# Reshaping a nanobody interface with a Runella immunity protein

The starting design was a nanobody (VHH) modelled against an immunity protein 35 domain-containing protein from Runella. Every structure and binding effect described here was computed, not measured.

Target sequence: MLIAVCQTYCVGQKKQQKLSKNKMVDYYQARTIALEKMATFSPAIDVVLWEEQTITKPYGWIFMFTTEKYIETRNPNDTRPGTPAIIVEYQTGLATETPSSVPLETFLKEFEKKFQPKY

Starting nanobody: QVQLQESGGGLVQPGGSLRLSCAASGFTIGSYEMSWVRQAPGEGREWVSSISAGTGKKYYADSVKGRFTIARDNVKNTLYLLMDSLKSDDTAVYYCARRDFYNGMISYDYWGQGTQVTVSS

Modelled complex:
């Protein structure tokens, strides 16, 4: 099923490779992309990759970020509100920042529609 | 269908002990970070303790460290809070909650009904 979805989706991705360096990525390349995306925030957000919370999906990975202090304490007061997750698609390396205004599950329901079969 | 049901609360003298239980149904308790949260009369909810998914690493608020112990029984699908050396300040309704995390914020997607703990001489 994953391969069939990728083949259907890859037809659309051919044009992106022609316009950019977007290529299939493995986990470590995707992780680097997520870290680079998080680093583009201005001012810089004092967060780190929360590796144990990375979600693997048929289309890629969802990388979660939080403060080092929260990882250590799990005290809710040690979080940094407004910190997005970074979704990296394995076919292209495209990174999507999740919005801060809705729960992740709500966003994913809409986001994941583009990976459904055309029928 | 996800349900959390607390029990084990009651009236206890200062210095006493209680064990709270939280029976979970509709999900596997060891697959989620689980928390105890309490609410004293007229106050907001206060995080007490958490246990991580999988490895079961335990975390405590400073106010309860050394006195409270969180535990999980994956066979019974039940979360526990063992409370020792209870003080009047521990008087509260205690809730079991399943953690979800998004946007840098703590979210609790399911809560129990709560169990009352009263510490009074």
């Amino acid at each position: 099923m994953l391969i069939a979805v990728c083949q259907t989706y890859c037809v659309g991705q051919k044009k992106q490779q022609k316009l950019s360096k977007n290529k299939m990525v493995d986990y470590y390349q995707a992780r680097t992309i997520a870290l680079e995306k998080m680093a583009t925030f201005s001012p810089a957000i004092d967060v780190v990759l929360w590796e144990e919370q990375t979600i693997t999906k048929p289309y890629g990975w969802i990388f979660m970020f939080t403060t080092e202090k929260y990882i250590e304490t799990r005290n809710p007061n040690d979080t940094r509100p407004g910190t997005p997750a970074i979704i990296v698609e394995y076919q292209t390396g495209l990174a999507t920042e999740t919005p801060s205004s809705v729960p992740l599950e709500t966003f994913l329901k809409e986001f994941e529609k583009k990976f459904q079969p055309k029928y | 269908q996800v349900q959390l049901q607390e029990s084990g609360g009651g009236l206890v003298q200062p210095g006493g002990s209680l064990r709270l239980s939280c029976a979970a149904s509709g999900f596997t308790i060891g697959s989620y970070e689980m928390s105890w949260v309490r609410q004293a009369p007229g106050e907001g909810r206060e995080w007490v303790s958490s246990i991580s998914a999988g490895t079961g690493k335990k975390y405590y608020a400073d106010s309860v460290k050394g006195r409270f112990t969180i535990a999980r029984d994956n066979v019974k699908n039940t979360l526990y809070l063992l409370m020792d050396s209870l003080k009047s300040d521990d008087t509260a309704v205690y809730y079991c909650a399943r953690r979800d995390f998004y946007n840098g914020m703590i979210s609790y997607d399911y809560w129990g009904q709560g169990t009352q703990v009263t510490v009074s001489s």

Residues are numbered sequentially along each chain. The nanobody's Glu33 in CDR1 formed a salt bridge with target Arg74, while its framework Trp47 and CDR2 Tyr59 covered target residues 72 to 76.

CDR3 supplied the rest. Its Arg99 hydrogen-bonded to target Tyr70 and the Arg74 backbone, and its Phe101 lay against target Trp50, Met64 and Tyr70. Binder residues 102 to 106 ran mostly along target loops, with Asn103 bonding to the backbone of target Gly82, Thr83, Ser100 and Val102. Each mutant was built from, and compared with, the best design so far, called the parent sequence.

## CDR3 along the target's proline-rich loops

The first mutant had proline in place of binder Tyr102, whose ring had rested on target Val102 and Pro103. Predicted affinity rose, and this became the parent sequence. The proline touched target Trp50 instead, while binder Phe101 reached target Ile55 and binder Met105 reached target Ser100. Proline restricts the backbone, so the benefit may have come from a reshaped loop.

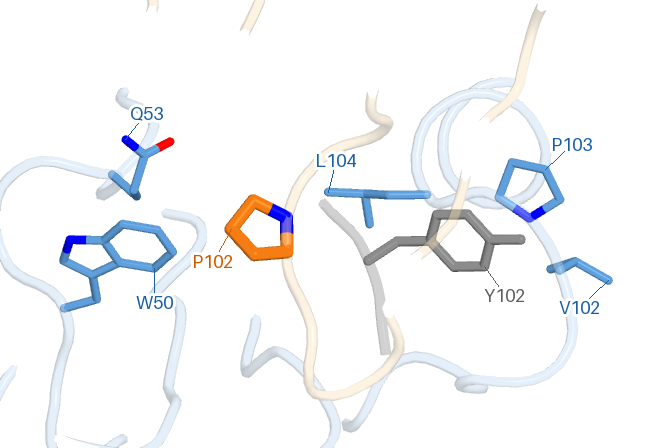
Proline (new side chain, orange) in place of binder Tyr102 (old side chain, gray), with target residues including Trp50, Val102 and Pro103 in blue. Each close-up shows one of several predicted models, with close polar atoms joined by dashes; the description keeps to bonds found in a majority of the models.

Next came valine in place of binder Ile106, which touched target Pro76. The score was essentially unchanged, and isoleucine stayed. Valine met both Tyr70 and Pro76 of the target, and binder Asn103 gained a bond to the backbone of target Pro99, but the contacts acquired with the proline disappeared. Gains and losses may have cancelled.

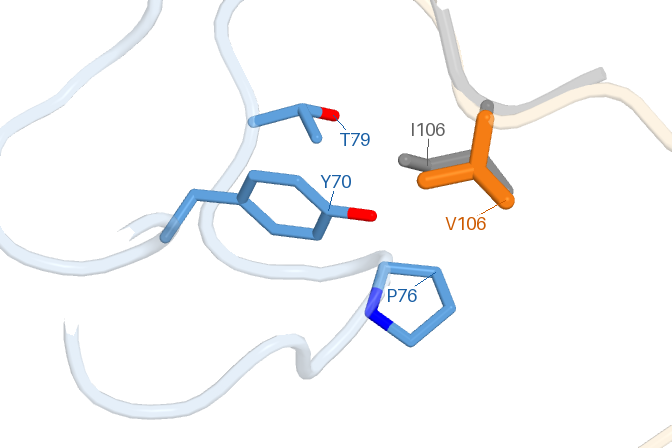
Valine in place of binder Ile106, beside target Tyr70, Pro76 and Thr79.

Glutamine was then put in place of binder Pro102, which lay against target Trp50. This mutant was superior by the score and was carried forward. The pose shifted: glutamine hydrogen-bonded to the backbone of target Leu104, binder Phe101 settled against target Trp50 and Thr66, and binder Arg99 met target Pro76. A flexible amide plausibly suited the exposed backbone here, though the new pose may also have contributed.

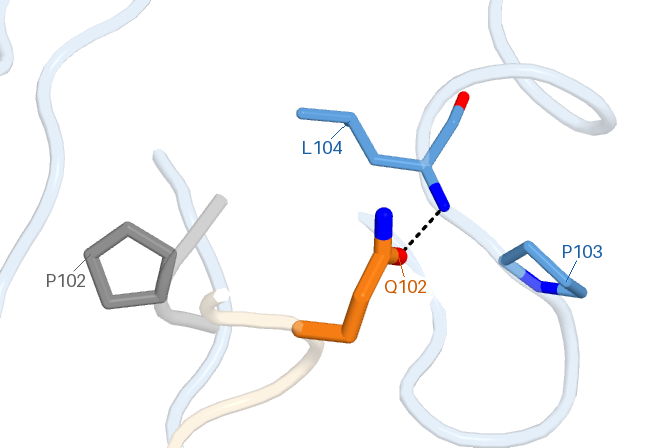
Glutamine in place of binder Pro102, with the old binder laid onto the new pose near target Pro103 and Leu104.

Another mutant carried phenylalanine in place of binder Met105, a neighbour of target Pro81. Predicted affinity fell, so methionine remained. The ring still touched Pro81, and binder Asn103 gained a backbone bond with target Thr83, but binder Arg99 lost its hold on the target's Arg74 backbone and Pro76. Accommodating a rigid ring may have displaced other parts of the loop.

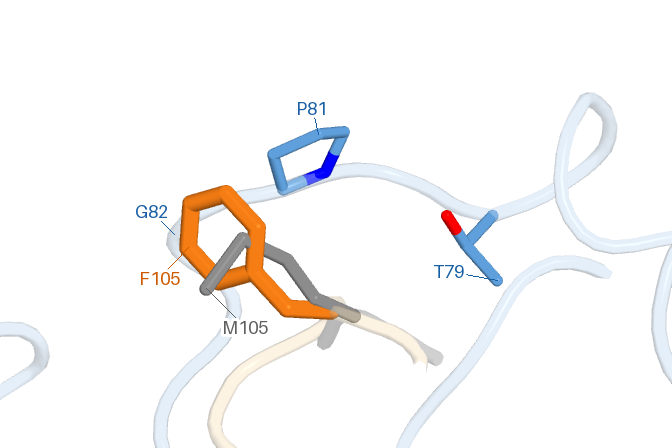
Phenylalanine in place of binder Met105, with target Thr79, Pro81 and Gly82.

Valine in place of binder Ile106 was tried again, now that the isoleucine contacted target Tyr70, Pro76 and Thr79. This time predicted affinity rose, and valine entered the parent sequence. It kept Tyr70 and Pro76 but not Thr79, and binder Phe101 let go of target Met64. These contacts did not explain the gain, but the result showed that one mutation can fare differently in different backgrounds.

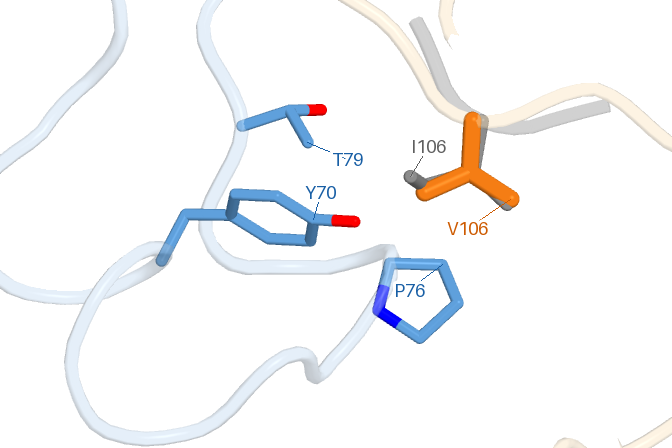
Valine in place of binder Ile106, shown with target Tyr70, Pro76 and Thr79.

## CDR3 beside target residues 79 to 83

A double mutant combined lysine in place of binder Arg99 with phenylalanine in place of binder Gly104. The arginine had bonded to target Tyr70 and the Arg74 backbone, while the glycine only grazed target residues 79 to 83. The pair was far inferior by the score and was dropped. No reliable bound structure emerged. Lost hydrogen bonds or added bulk could have been responsible, and the two could not be separated.

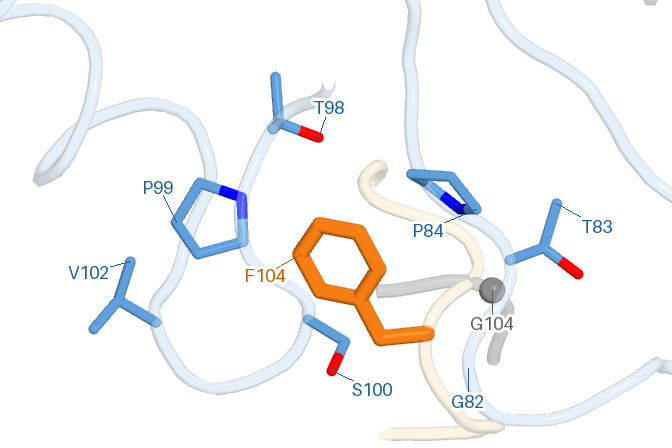
Phenylalanine in place of binder Gly104, with target residues including Gly82, Thr83 and Pro84.

The next mutation stood alone: valine in place of binder Gly104, alongside that same target loop. Predicted affinity fell sharply, and glycine was retained. Again the nanobody could not be placed with confidence. Glycine has no side chain and adopts backbone angles that other residues resist, and either property may have been needed here.

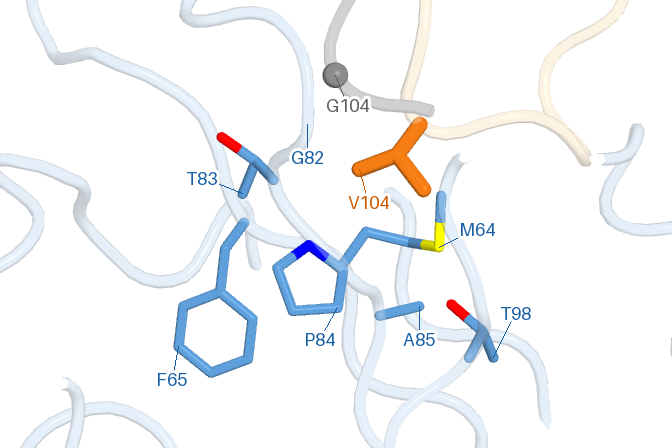
Valine in place of binder Gly104, with target residues including Phe65, Gly82 and Thr83.

## The edge of CDR2

Serine went in place of binder Thr55, which had no consistent contact with the target. Predicted affinity held level, and the parent sequence stood. Serine found no partner either, so removing a methyl group here probably mattered little.

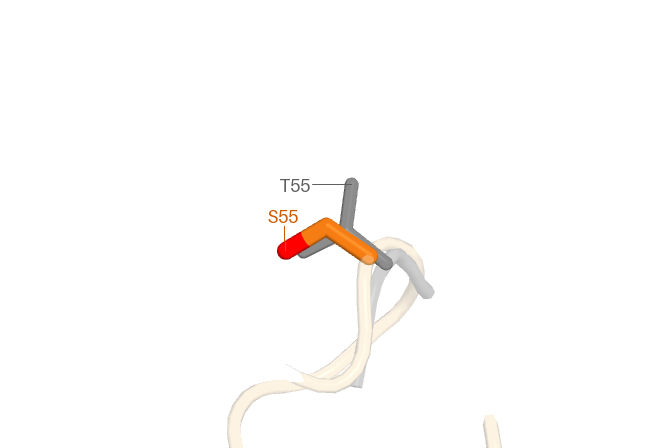
Serine in place of binder Thr55, with no target residue near enough to draw.

## Around target Trp50, Tyr70 and Pro103

Tyrosine in place of binder Phe101 was paired with isoleucine in place of binder Ser107. The phenylalanine had touched target Trp50 and Tyr70, whereas the serine had no lasting partner. The mutant proved superior by the score, and both mutations were kept.

Tyrosine preserved the aromatic contacts, added target Met64, hydrogen-bonded to target Tyr70 and made a backbone bond with target Leu104. Isoleucine leaned on target Pro103. Nearby hydrogen bonds were rearranged, with binder Asp100 gaining one to the target's Glu105 backbone and binder Arg99 losing one to Tyr70. The hydroxyl, the added nonpolar contact or both could have helped.

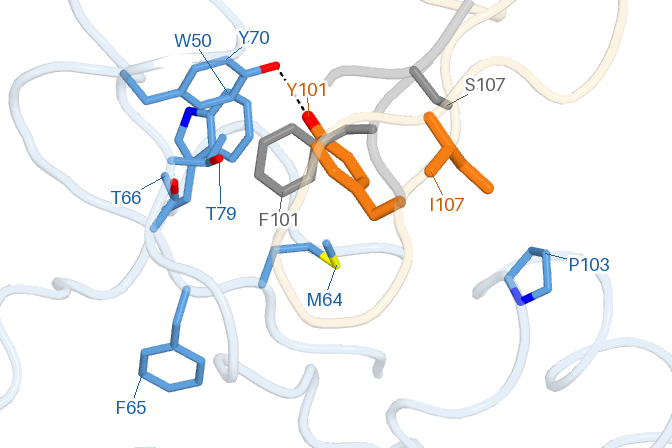
Tyrosine in place of binder Phe101 and isoleucine in place of binder Ser107, with target residues including Trp50, Tyr70 and Pro103.

The following mutant had tyrosine in place of binder Asp100, which bonded to the backbone of target Glu105 but also sat near its negative charge. Predicted affinity rose, giving a new parent sequence. The new tyrosine made no stable target contact. However, binder Arg99 recovered its bonds to target Tyr70 and the Arg74 backbone, and binder Tyr101 traded its bonds with target Tyr70 and Leu104 for one to the Phe65 backbone. Relief of charge repulsion and a resettled loop were plausible causes.

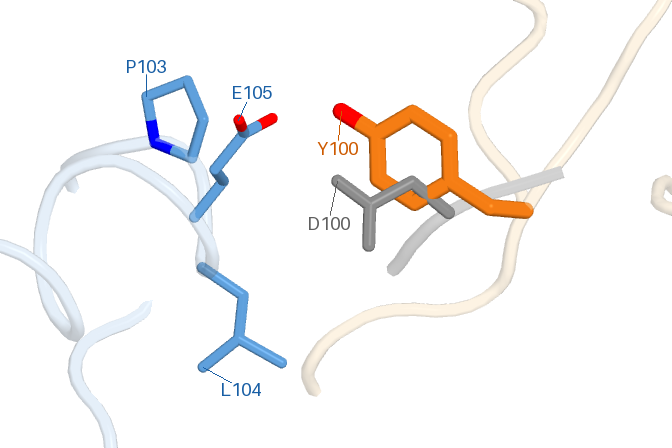
Tyrosine in place of binder Asp100, near target Pro103, Leu104 and Glu105.

Asparagine in place of binder Tyr101 came together with valine in place of binder Met105. The tyrosine had nestled among target Trp50, Thr66, Tyr70 and Thr79, bonding to Thr66 and the Phe65 backbone, and the methionine had touched target Pro81. By the score this mutant was far inferior, and it was discarded. Valine still reached Pro81, but asparagine kept only Trp50, and binder Gln102 and Asn103 each lost a hydrogen bond. The contacts pointed toward the missing ring, without isolating it.

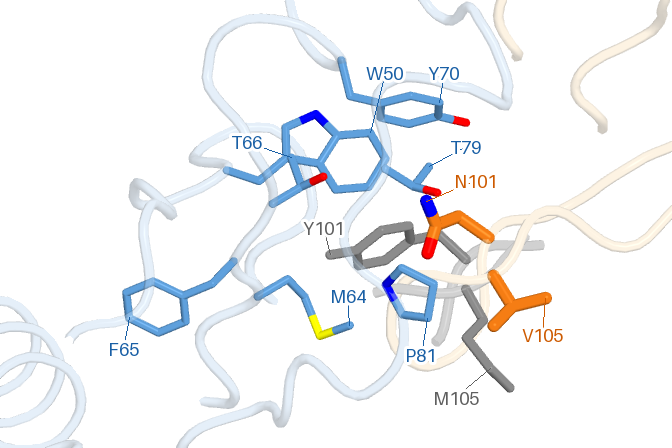
Asparagine in place of binder Tyr101 and valine in place of binder Met105, with target residues including Trp50, Tyr70 and Pro81.

Valine in place of binder Met105, next to target Pro81, was then combined with phenylalanine in place of binder Tyr59, which lay along target Glu72, Thr73 and Arg74. Predicted affinity hardly moved, and neither mutation was adopted. Both residues kept their predecessors' contacts, suggesting that position 59 worked through its ring and could spare the hydroxyl. Valine's apparent harmlessness also made asparagine the likelier cause of the preceding fall.

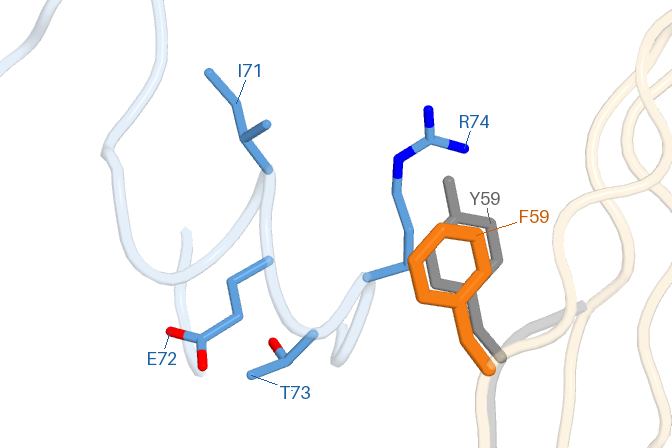
Phenylalanine in place of binder Tyr59, along target residues Ile71 to Arg74.

## The middle of CDR3 and the target backbone

Valine was put in place of binder Gln102, which by now bonded to the backbone of target Pro99, Val102 and Leu104 and rested against Pro103 and Leu104. The result was inferior by the score, so glutamine stayed. Valine retained only a contact with Leu104, and binder Asn103 lost bonds to the target's Thr98 backbone and Ser100. A short side chain unable to hydrogen-bond probably loosened this polar network.

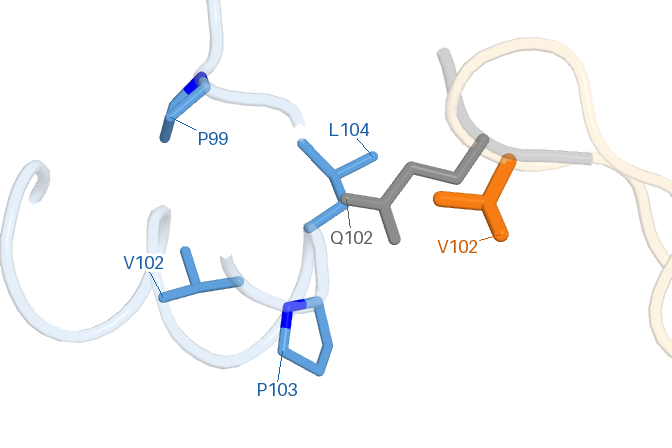
Valine in place of binder Gln102, with target Pro99, Val102, Pro103 and Leu104.

With proline in place of binder Met105, the partner of target Pro81, predicted affinity fell steeply, and the mutant was set aside. Proline only brushed target Thr79 and Pro81. Although binder Tyr100 reached target Pro103, binder Tyr101 lost its bonds to target Phe65 and Thr66, and binder Arg99 lost its bond to target Arg74. Since valine had been tolerated, proline's backbone constraint seemed a likelier cause than its small size.

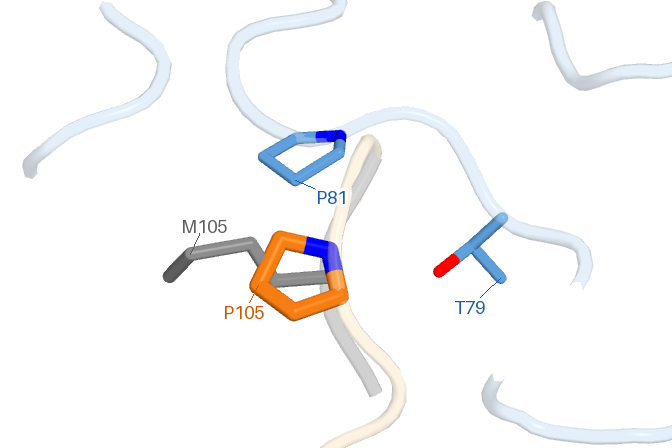
Proline in place of binder Met105, beside target Thr79 and Pro81.

Glutamine was tested in place of binder Gly104, whose backbone now hydrogen-bonded to target Thr79. This mutant was far inferior by the score and went no further. Glutamine touched target Phe65 and Thr83 and bonded to the Phe65 backbone. Yet the Thr79 bond vanished, as did those from binder Gln102 to target Pro99 and from binder Asn103 to the backbone of target Gly82 and Thr98. Making room for a side chain apparently cost more than its contacts returned.

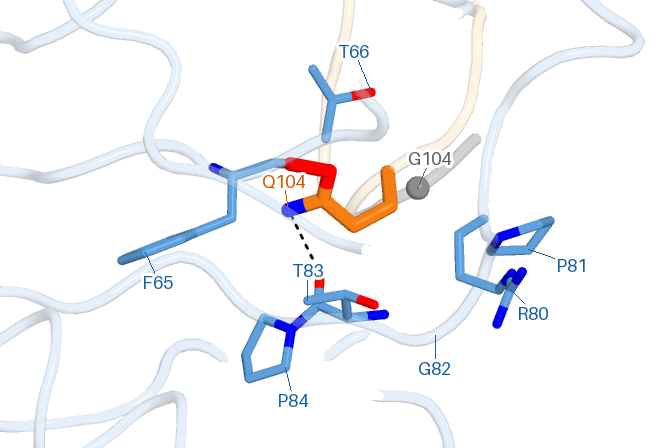
Glutamine in place of binder Gly104, with target residues including Phe65, Gly82 and Thr83.

Histidine then went in place of binder Tyr101, which contacted target Trp50, Phe65, Thr66, Tyr70 and Thr79. Predicted affinity fell, and tyrosine was kept. Histidine held on to Trp50, Tyr70 and the Thr66 hydrogen bond, but lost Thr79 and the Phe65 backbone. Binder Gln102 also lost its bonds to target Pro99 and Val102. The smaller ring seemed to fill only part of tyrosine's role.

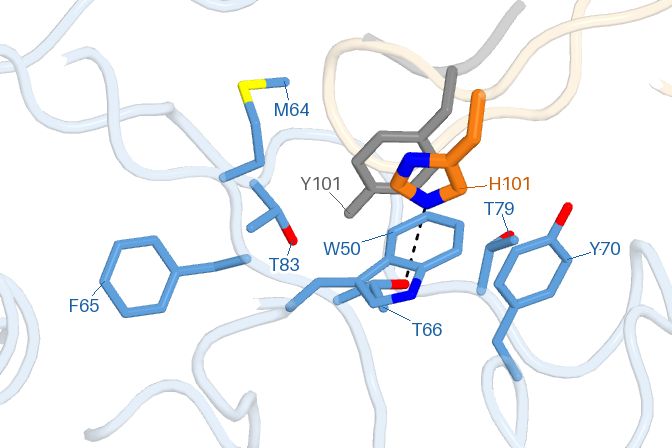
Histidine in place of binder Tyr101, with target residues including Trp50, Phe65, Thr66 and Tyr70.

Isoleucine in place of binder Val106, which sat against target Tyr70 and Pro76, restored the starting residue. The mutant was comparable by the score, and valine remained. The longer side chain regained target Thr79 to no evident benefit, so valine's earlier advantage probably depended on the surrounding sequence.

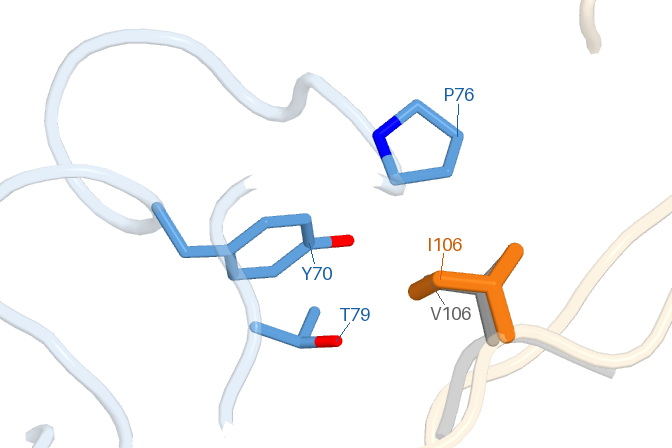
Isoleucine in place of binder Val106, with target Tyr70, Pro76 and Thr79.

Valine in place of binder Gly104 was revisited in this parent sequence, where the glycine backbone bonded to target Thr79. Predicted affinity again fell sharply, and the mutation was rejected. With no trustworthy pose there were no contacts to interpret, but the outcome fitted a need for glycine's smallness or flexibility.

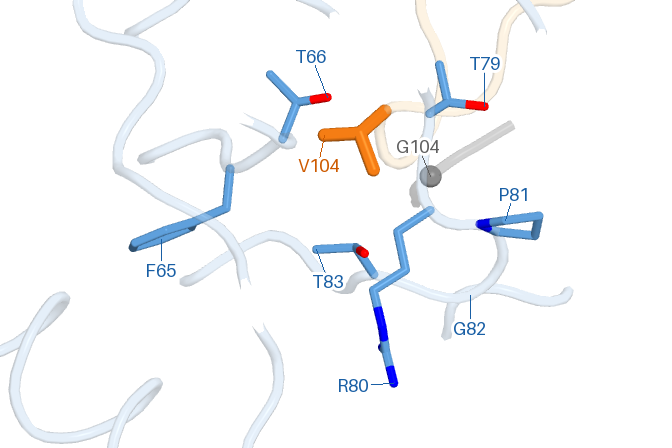
Valine in place of binder Gly104, with target Phe65, Thr66 and residues Thr79 to Thr83.

## The interface as a whole

The best design was the parent sequence established by the mutation at position 100, and it was far superior to the start by the score. It carried tyrosine in place of Asp100, tyrosine in place of Phe101, glutamine in place of Tyr102, valine in place of Ile106 and isoleucine in place of Ser107. Its interface was predicted with confidence.

Final nanobody: QVQLQESGGGLVQPGGSLRLSCAASGFTIGSYEMSWVRQAPGEGREWVSSISAGTGKKYYADSVKGRFTIARDNVKNTLYLLMDSLKSDDTAVYYCARRYYQNGMVIYDYWGQGTQVTVSS

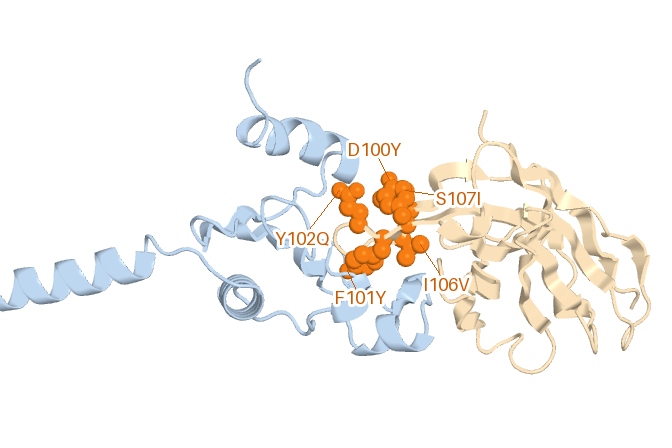
The final complex, with the target pale blue, the binder pale orange and side chains that differ from the start as orange spheres.

Against this target, the predictions favored a CDR3 that combined aromatic packing with hydrogen bonds to exposed backbone. Tyrosine at binder position 101 did both, meeting target Trp50 and Tyr70 while bonding to Phe65 and Thr66. Glutamine was preferred at binder position 102, and the unmutated Asn103 beside it linked target residues 82 and 83 with 98 to 100. Binder position 104 called for glycine.

On the binder's flanking positions, moderate nonpolar side chains sufficed: methionine or apparently valine at 105, and valine or isoleucine at 106. Tyrosine was favored over aspartate at 100, while isoleucine at 107 was never assessed alone. Binder Glu33, Trp47, Arg99 and an aromatic ring at 59 held the region around target Arg74, though their individual importance was not established.

The predictions argued against adding a side chain at binder position 104, proline or phenylalanine at 105, smaller polar residues at 101, valine at 102 and probably negative charge near target Glu105. A new contact seemed to count for little when it disturbed the hydrogen bonds of its neighbours.